Minibinder variants against a DUF3806 domain-containing protein

A helical tryptophan, flanked by two phenylalanines, marked the binding site on this DUF3806 domain-containing protein from Pseudomonadota. All structures and binding effects described here were computed, and would need experiments to confirm them.

Target sequence: MTISEKKENFEFWLMDMDAAIDSFISRISLEDKSKLDFSIDSLCTIENWILQNYSSSDEVKNMSNSQMVDGAARYIGETFRKILGGKWFIDYSDKDNVFFGLPQLKDMKNQKAQICPLTLVSASASRRKGNFLINILRSHLK

Starting minibinder, 63 residues: SSEYYKNRKNLKPQEFVIVEALDAFEGLDRRIRRKLRRREEEGGDEDLAEQEEMDREILEKLR

Computed backbone of the complex, before any changes:
């Protein structure tokens, strides 16, 4: 697949954002579904869902889970974007970029580090804290 | 996972993004660790120290 085709696929990925998140939320329990409102506090809700469904980062990385992991990553990223501003982007050019080929967020309020929502899903699963995601967002609100 | 790979050629364009992202993610820890080791072997350049800090923060978030 060429770089041009990969960039086109990413444009479709962006166009599908709202539908993919709606589909993800529709598959979650009614208790969590009503709380996934893109608020700061909902980051604890999505993180608790991750902890209930994935026991380790290996399960998040498992390709059989890709559809639900994609939905969770999109939800986290859109929550960050709606609160902090910024844009989704992907880098298919610089192979030395640690997050090469991974959807990322840029131009967020007070952003000092690269933010990749997919790796945040994985990190939430491995750290098992319950407040990892919300604390990352809060660090941008100083 | 092998069942999902069997159907890879029937994926919608937007579904390729997550599949390829997960492939890239599988090697991420190794890429960061190799980058940090290479910098140590090249001998503590001050310009590279800031990049090392960013890479370590990424690794901490993955853990």
């Amino acid at each position: 697949m060429t770089i041009s085709e990969k960039k086109e696929n990413f444009e479709f990925w962006l166009m599908d954002m709202d539908a993919a998140i709606d589909s993800f939320i529709s598959r979650i329990s009614l208790e969590d579904k009503s709380k996934l409102d893109f608020s700061i506090d909902s980051l604890c809700t999505i993180e608790n869902w991750i902890l209930q469904n994935y026991s380790s980062s290996d399960e998040v990385k498992n390709m059989s889970n890709s559809q639900m992991v994609d939905g969770a990553a999109r939800y986290i990223g859109e929550t960050f974007r709606k609160i902090l501003g910024g844009k989704w982007f992907i880098d298919y050019s610089d192979k030395d970029n640690v997050f090469f080929g991974l959807p990322q967020l840029k131009d967020m309020k007070n952003q000092k580090a690269q933010i990749c929502p997919l790796t945040l899903v994985s990190a939430s699963a491995s750290r098992r804290k319950g407040n990892f995601l919300i604390n990352i967002l809060r660090s941008h609100l100083k | 996972s092998s069942e999902y790979y069997k159907n890879r050629k029937n994926l919608k364009p937007q579904e390729f993004v997550i599949v390829e992202a997960l492939d890239a993610f599988e090697g991420l820890d190794r890429r960061i660790r190799r980058k940090l080791r290479r910098r140590e072997e090249e001998g503590g350049d001050e310009d590279l120290a800031e990049q090392e800090e960013m890479d370590r923060e990424i690794l901490e978030k993955l853990r």

Each mutant was made from the baseline, meaning the best design so far, and compared with it.

Changing binder proline 13 to histidine gave a far worse predicted interface. Pro13, in helix 2, had rested against target Asn9 and Phe12, whereas the mutant could not be placed reliably. The compact, rigid proline ring may have suited that spot.

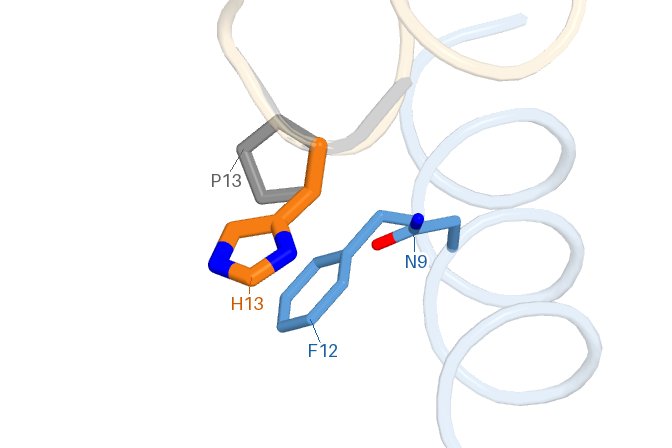
Proline 13 to histidine, with the old side chain gray, the new one orange, and target Asn9 and Phe12 blue. Dashes in these pictures mark polar contacts in a single prediction; some don't hold up in repeat predictions, and the text doesn't count them.

The mutant with binder lysine 61 changed to serine was predicted to bind far better, and became the baseline. The lysine had touched target Phe132. Serine sat against target Ala123, its backbone hydrogen bonding to target Ser57 and Ser126. A smaller side chain probably let the end of helix 4 settle differently.

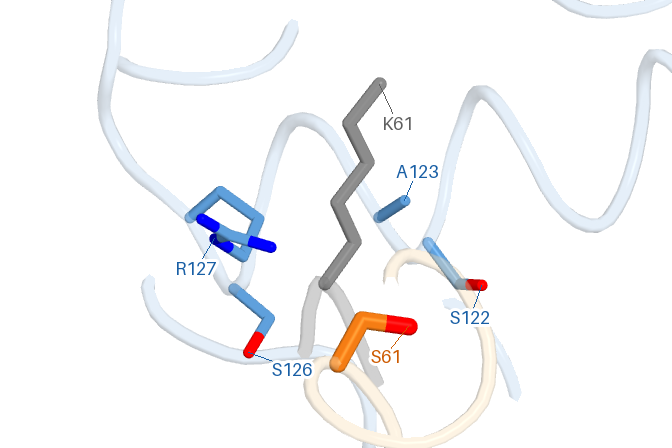
Lysine 61 to serine near target Ser122, Ala123, Ser126 and Arg127, with the old binder laid onto the new pose.

Predicted affinity for binder phenylalanine 25 to methionine was essentially unaltered. Methionine kept the contacts with target Lys61, Leu118 and Thr119 and lost Ser122, suggesting that a flexible hydrophobic chain could replace the ring. The baseline stayed.

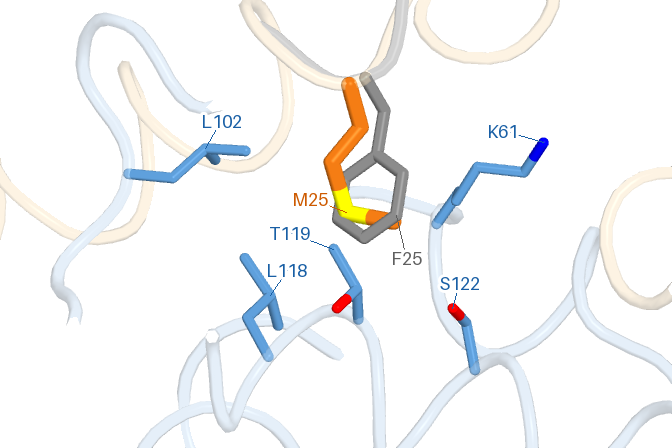
Phenylalanine 25 to methionine among target Lys61, Leu102, Leu118, Thr119 and Ser122.

Binder glutamate 50 to proline had little effect on modelled binding and was set aside. Both residues lay against target Lys112, so a negative charge seemed unnecessary there.

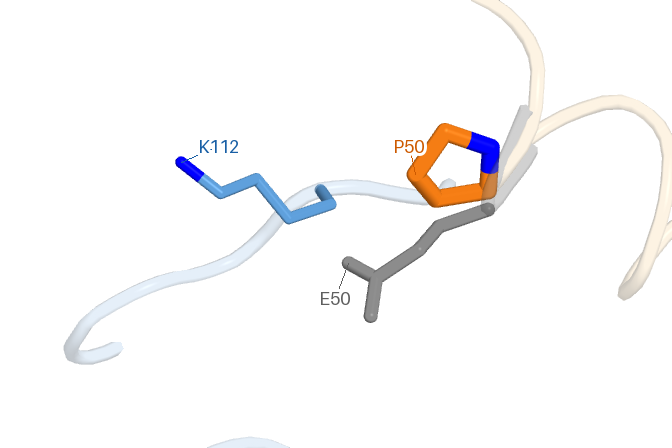
Glutamate 50 to proline beside target Lys112.

With binder glutamine 14 to glycine, isoleucine 32 to leucine and glutamate 60 to lysine, the predicted interface was worse, and the mutant was dropped. Glycine gave up glutamine's packing against target Trp13 and Asp16, while leucine still met target Val98. Lysine replaced a salt bridge to target Arg127 with a like charge nearby. Lost packing or repulsion could each have contributed.

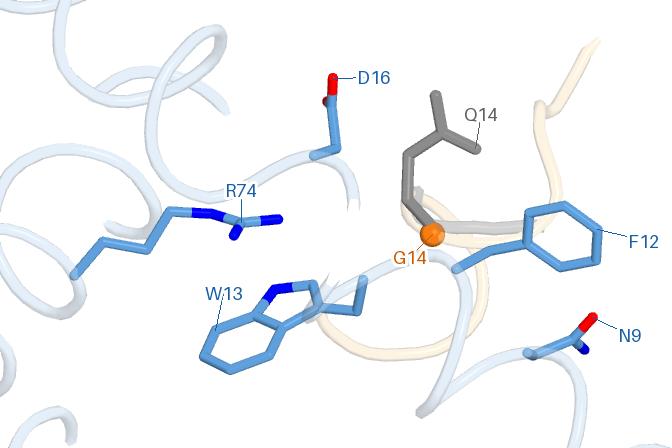
Glutamine 14 to glycine near target Asn9, Phe12, Trp13 and Asp16.

The mutant combining binder phenylalanine 25 to methionine, glutamate 50 to proline and aspartate 55 to leucine was predicted to bind better, and became the baseline. Met25 traded target Ser122 for Leu102, and Pro50 stayed against target Lys112. Asp55 had lacked a steady partner, but leucine reached the hydrophobic target residues Val98 and Phe99. Since the other changes had been neutral singly, leucine was a plausible contributor, though it was not tested alone.

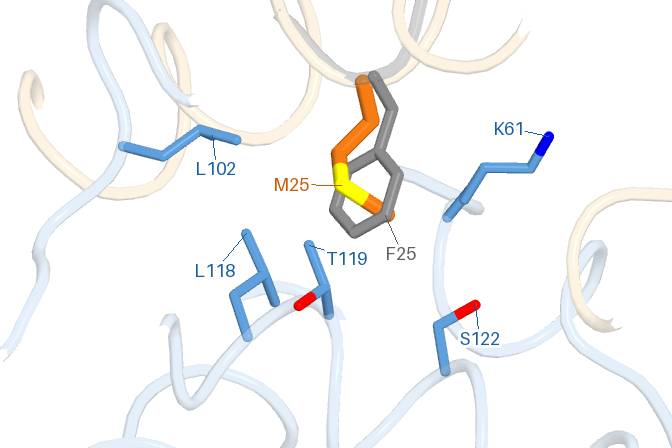
Phenylalanine 25 to methionine with target Lys61, Leu102, Leu118, Thr119 and Ser122.

Predicted affinity for binder proline 13 to asparagine, valine 17 to phenylalanine and glutamate 20 to methionine was severely compromised, so none was kept. Asn13 hydrogen bonded to the backbone of target Phe12 but left Asn9. Phe17 additionally reached target Ile90 and Pro103, and Met20 settled against target Met1 and Lys6. However, binder Gln14 lost target Trp13, and binder Ile18 lost target Leu118, hinting that helix 2 had been unseated.

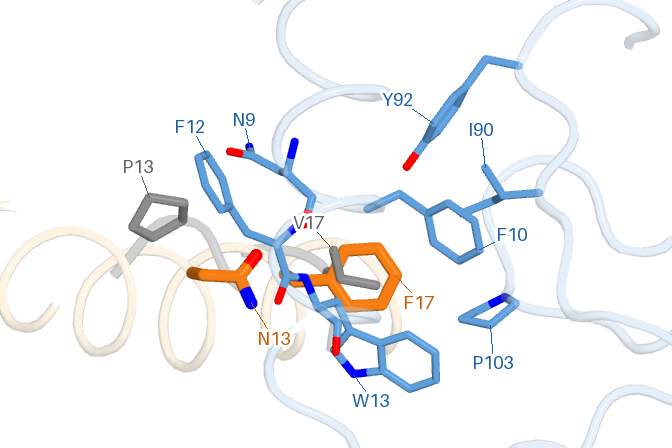
Valine 17 to phenylalanine and proline 13 to asparagine near target Asn9, Phe10, Phe12, Trp13, Ile90 and Pro103.

Binder isoleucine 58 to asparagine weakened modelled binding and was discarded. Isoleucine had packed against target Thr119, while asparagine only grazed target Arg127. The polar amide was probably a poor substitute for nonpolar packing.

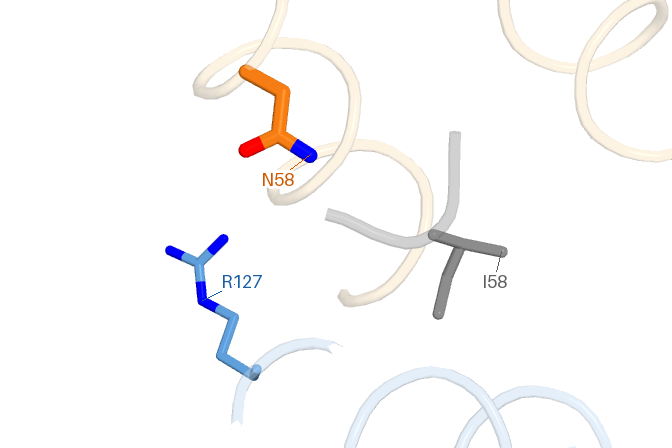
Isoleucine 58 to asparagine near target Arg127, with the old binder laid onto the new pose.

For binder methionine 25 to phenylalanine, lysine 35 to tryptophan and glutamine 51 to methionine, the predicted interface roughly equalled that of the baseline, which stayed. Phe25 regained target Ser122 in place of Leu102, and Trp35 touched target Val98 as lysine had. Met51 lay against target Ala113 and Gln114 but lost glutamine's hydrogen bonds to the latter.

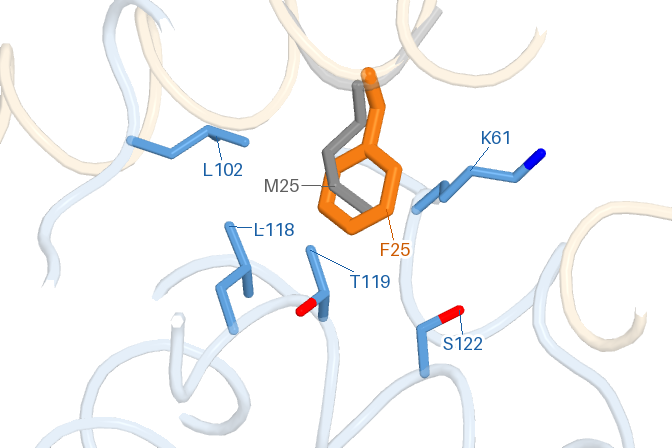
Methionine 25 to phenylalanine among target Lys61, Leu102, Leu118, Thr119 and Ser122.

The binder glutamate 57 to glutamine mutant was expected to bind about the same, and was not kept. A salt bridge with target Arg127 gave way to packing against target Arg127 and Phe132, apparently an even trade.

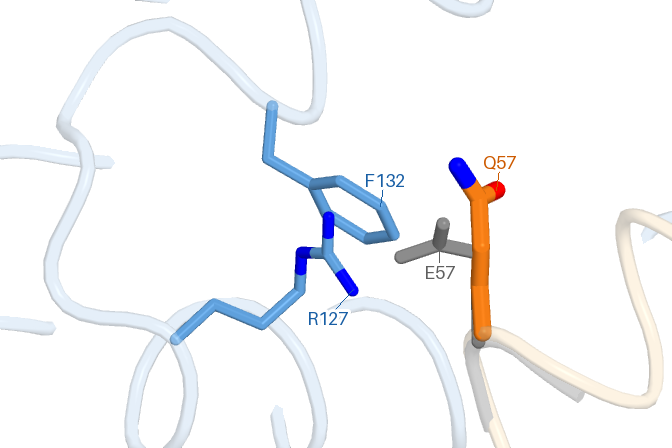
Glutamate 57 to glutamine beside target Arg127 and Phe132.

Predicted affinity for binder arginine 31 to tyrosine fell sharply, leaving the baseline in place. Arginine had hydrogen bonded to the backbone of target Val98, and without it no dependable complex emerged. A stiff aromatic side chain probably could not reproduce arginine's reach and bonding geometry.

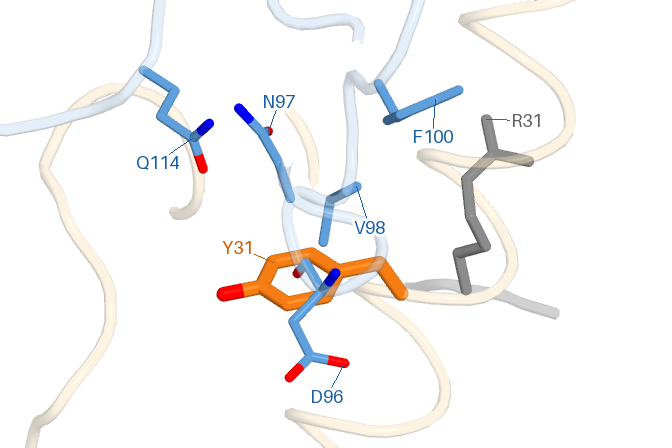
Arginine 31 to tyrosine near target Asp96, Asn97 and Val98, with the mutant laid onto the earlier design's pose.

Binder glutamine 14 to glutamate made little difference to modelled binding and was left aside. Similar in shape, glutamate kept the contacts with target Phe12, Trp13 and Asp16, which may explain why its charge was tolerated so near the aspartate.

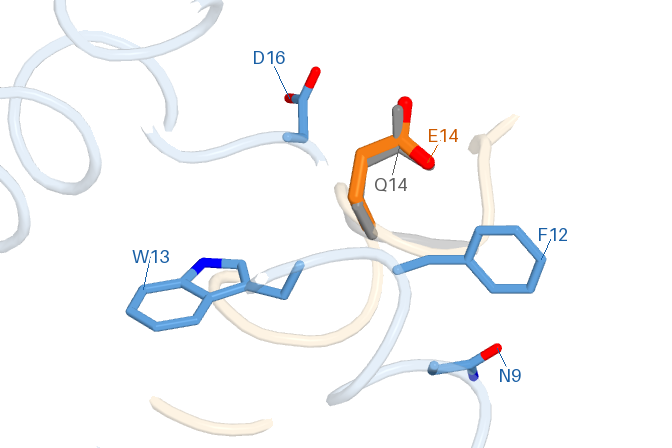
Glutamine 14 to glutamate with target Asn9, Phe12, Trp13 and Asp16.

With binder glutamine 14 to proline, valine 19 to alanine and methionine 25 to phenylalanine, the predicted interface was far worse, and the baseline stood. The mutant had no reliable placement from which to read contacts. Gln14 had lain against target Phe12, Trp13 and Asp16, and Val19 against target Met63. Phenylalanine had been tolerated before, so distortion of helix 2 by a second consecutive proline was one possible cause.

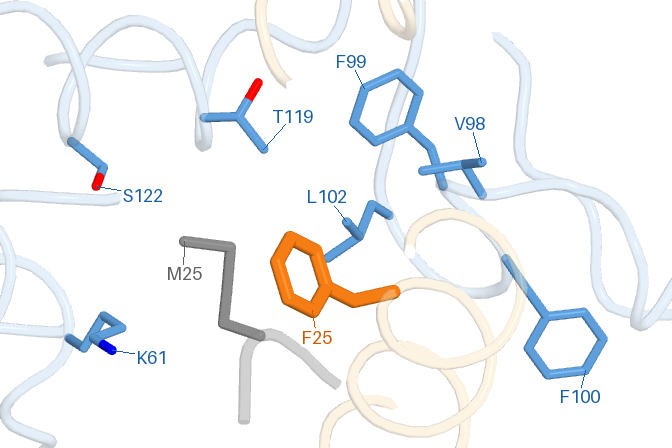
Methionine 25 to phenylalanine near target Lys61, Phe99, Leu102 and Thr119, with the mutant laid onto the earlier design's pose.

The binder isoleucine 18 to tyrosine mutant was predicted to bind far worse and was dropped. Isoleucine had fitted against target Ser66, Asp70 and Leu118. Tyrosine kept only Ser66 of these, reaching target Met63 and Val69 and hydrogen bonding to the backbone of target Val60. The ring seemed too large for the original niche.

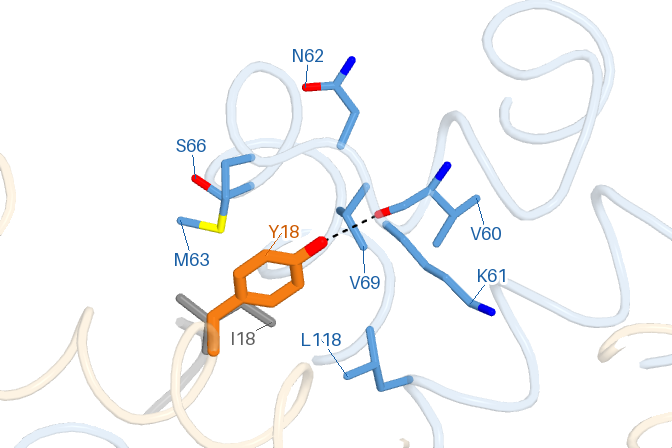
Isoleucine 18 to tyrosine among target Val60, Met63, Ser66, Val69 and Leu118.

Predicted affinity for binder leucine 55 to glutamate was compromised, so leucine stayed. Glutamate still touched target Phe99 but lost Val98, supporting the idea that this patch preferred a hydrophobic partner to an acidic one.

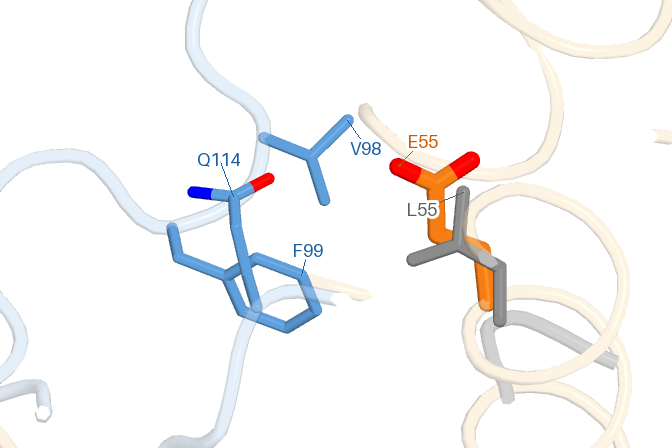
Leucine 55 to glutamate near target Val98, Phe99 and Gln114.

Together, binder isoleucine 18 to valine, valine 19 to alanine and glutamate 42 to lysine left modelled binding about the same, and were not carried forward. Val18 kept target Ser66 and Asp70 but lost Leu118, Ala19 still met target Met63, and neither residue at binder position 42 made steady contact. Modest trimming of helix 2 appeared tolerable.

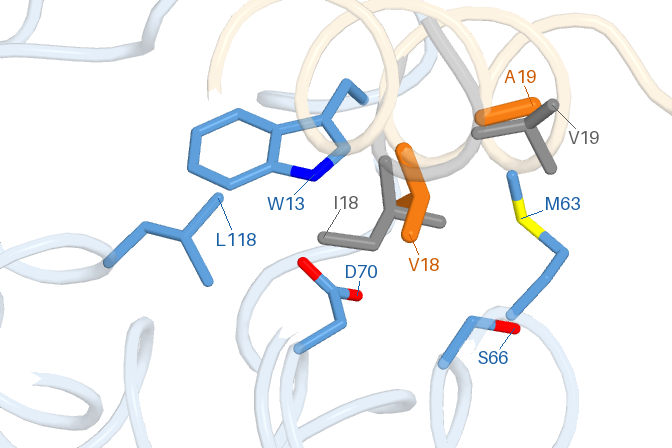
Isoleucine 18 to valine and valine 19 to alanine with target Trp13, Met63, Ser66, Asp70 and Leu118.

The predicted interface for binder lysine 35 to tryptophan alone was better, making this mutant the baseline. Both side chains touched target Val98, so that contact did not explain the gain. The larger ring may have shifted helix 3: binder Arg31 now packed against target Val98 in place of binder Leu28 and Ile32, and Leu28 reached target Thr119. Its earlier companions, Phe25 and Met51, had apparently masked the benefit.

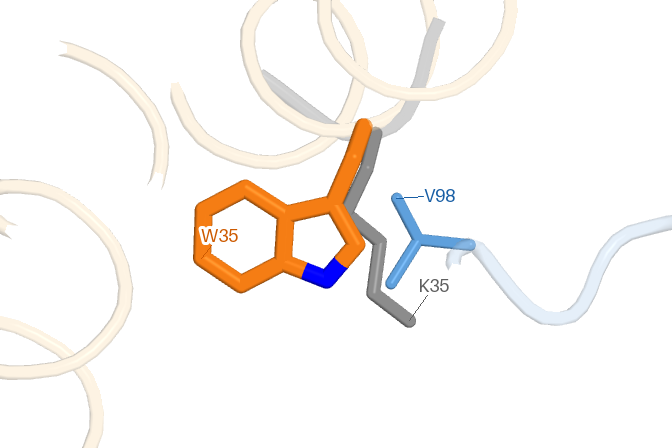
Lysine 35 to tryptophan beside target Val98, with the old binder laid onto the new pose.

The binder glutamine 14 to serine mutant was expected to bind about the same, so glutamine stayed. Serine lost target Phe12 but kept Trp13 and hydrogen bonded to target Asp16, which perhaps compensated.

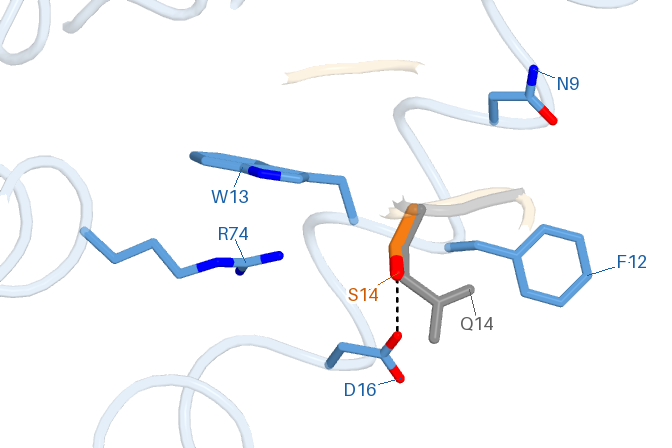
Glutamine 14 to serine near target Asn9, Phe12, Trp13 and Asp16.

The best design overall carried Met25, Trp35, Pro50, Leu55 and Ser61. It was predicted to bind far better than the start, with a confidently modelled interface.

Final sequence: SSEYYKNRKNLKPQEFVIVEALDAMEGLDRRIRRWLRRREEEGGDEDLAPQEEMLREILESLR

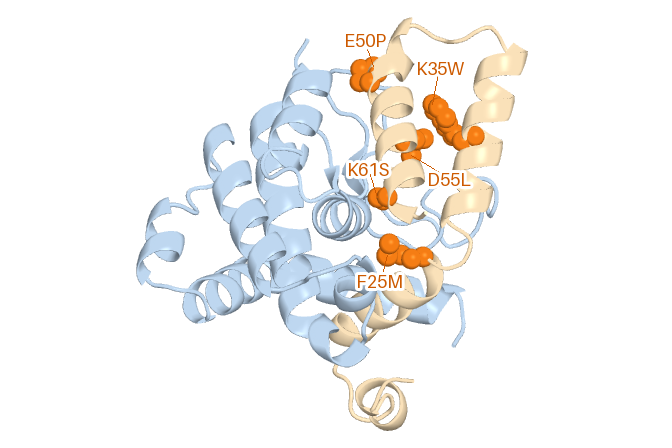
The final complex, with the target pale blue, the binder pale orange and side chains that differ from the start as orange spheres.

On binder helix 2, the predictions favored compact side chains: Pro13 against target Asn9 and Phe12, and isoleucine or valine at 18 against target Ser66 and Asp70. Binder Val17 met target Trp13 but was never changed alone. Binder position 14 accepted glutamine, glutamate or serine, and 25 took methionine or phenylalanine. Around the target loop bearing Val98 and Phe99, the predictions favored a hydrogen-bonding arginine at binder position 31, tryptophan at 35 and hydrophobic leucine at 55. Farther along helix 4, they favored nonpolar Ile58 against target Thr119 and small Ser61 beside target Ala123 and Ser126.

The predictions argued against histidine at binder position 13, tyrosine at 18 or 31, glutamate at 55 and asparagine at 58. Asparagine at 13, glycine or proline at 14, phenylalanine at 17 and lysine at 60, facing target Arg127, were also suspect, though each was seen only alongside other changes.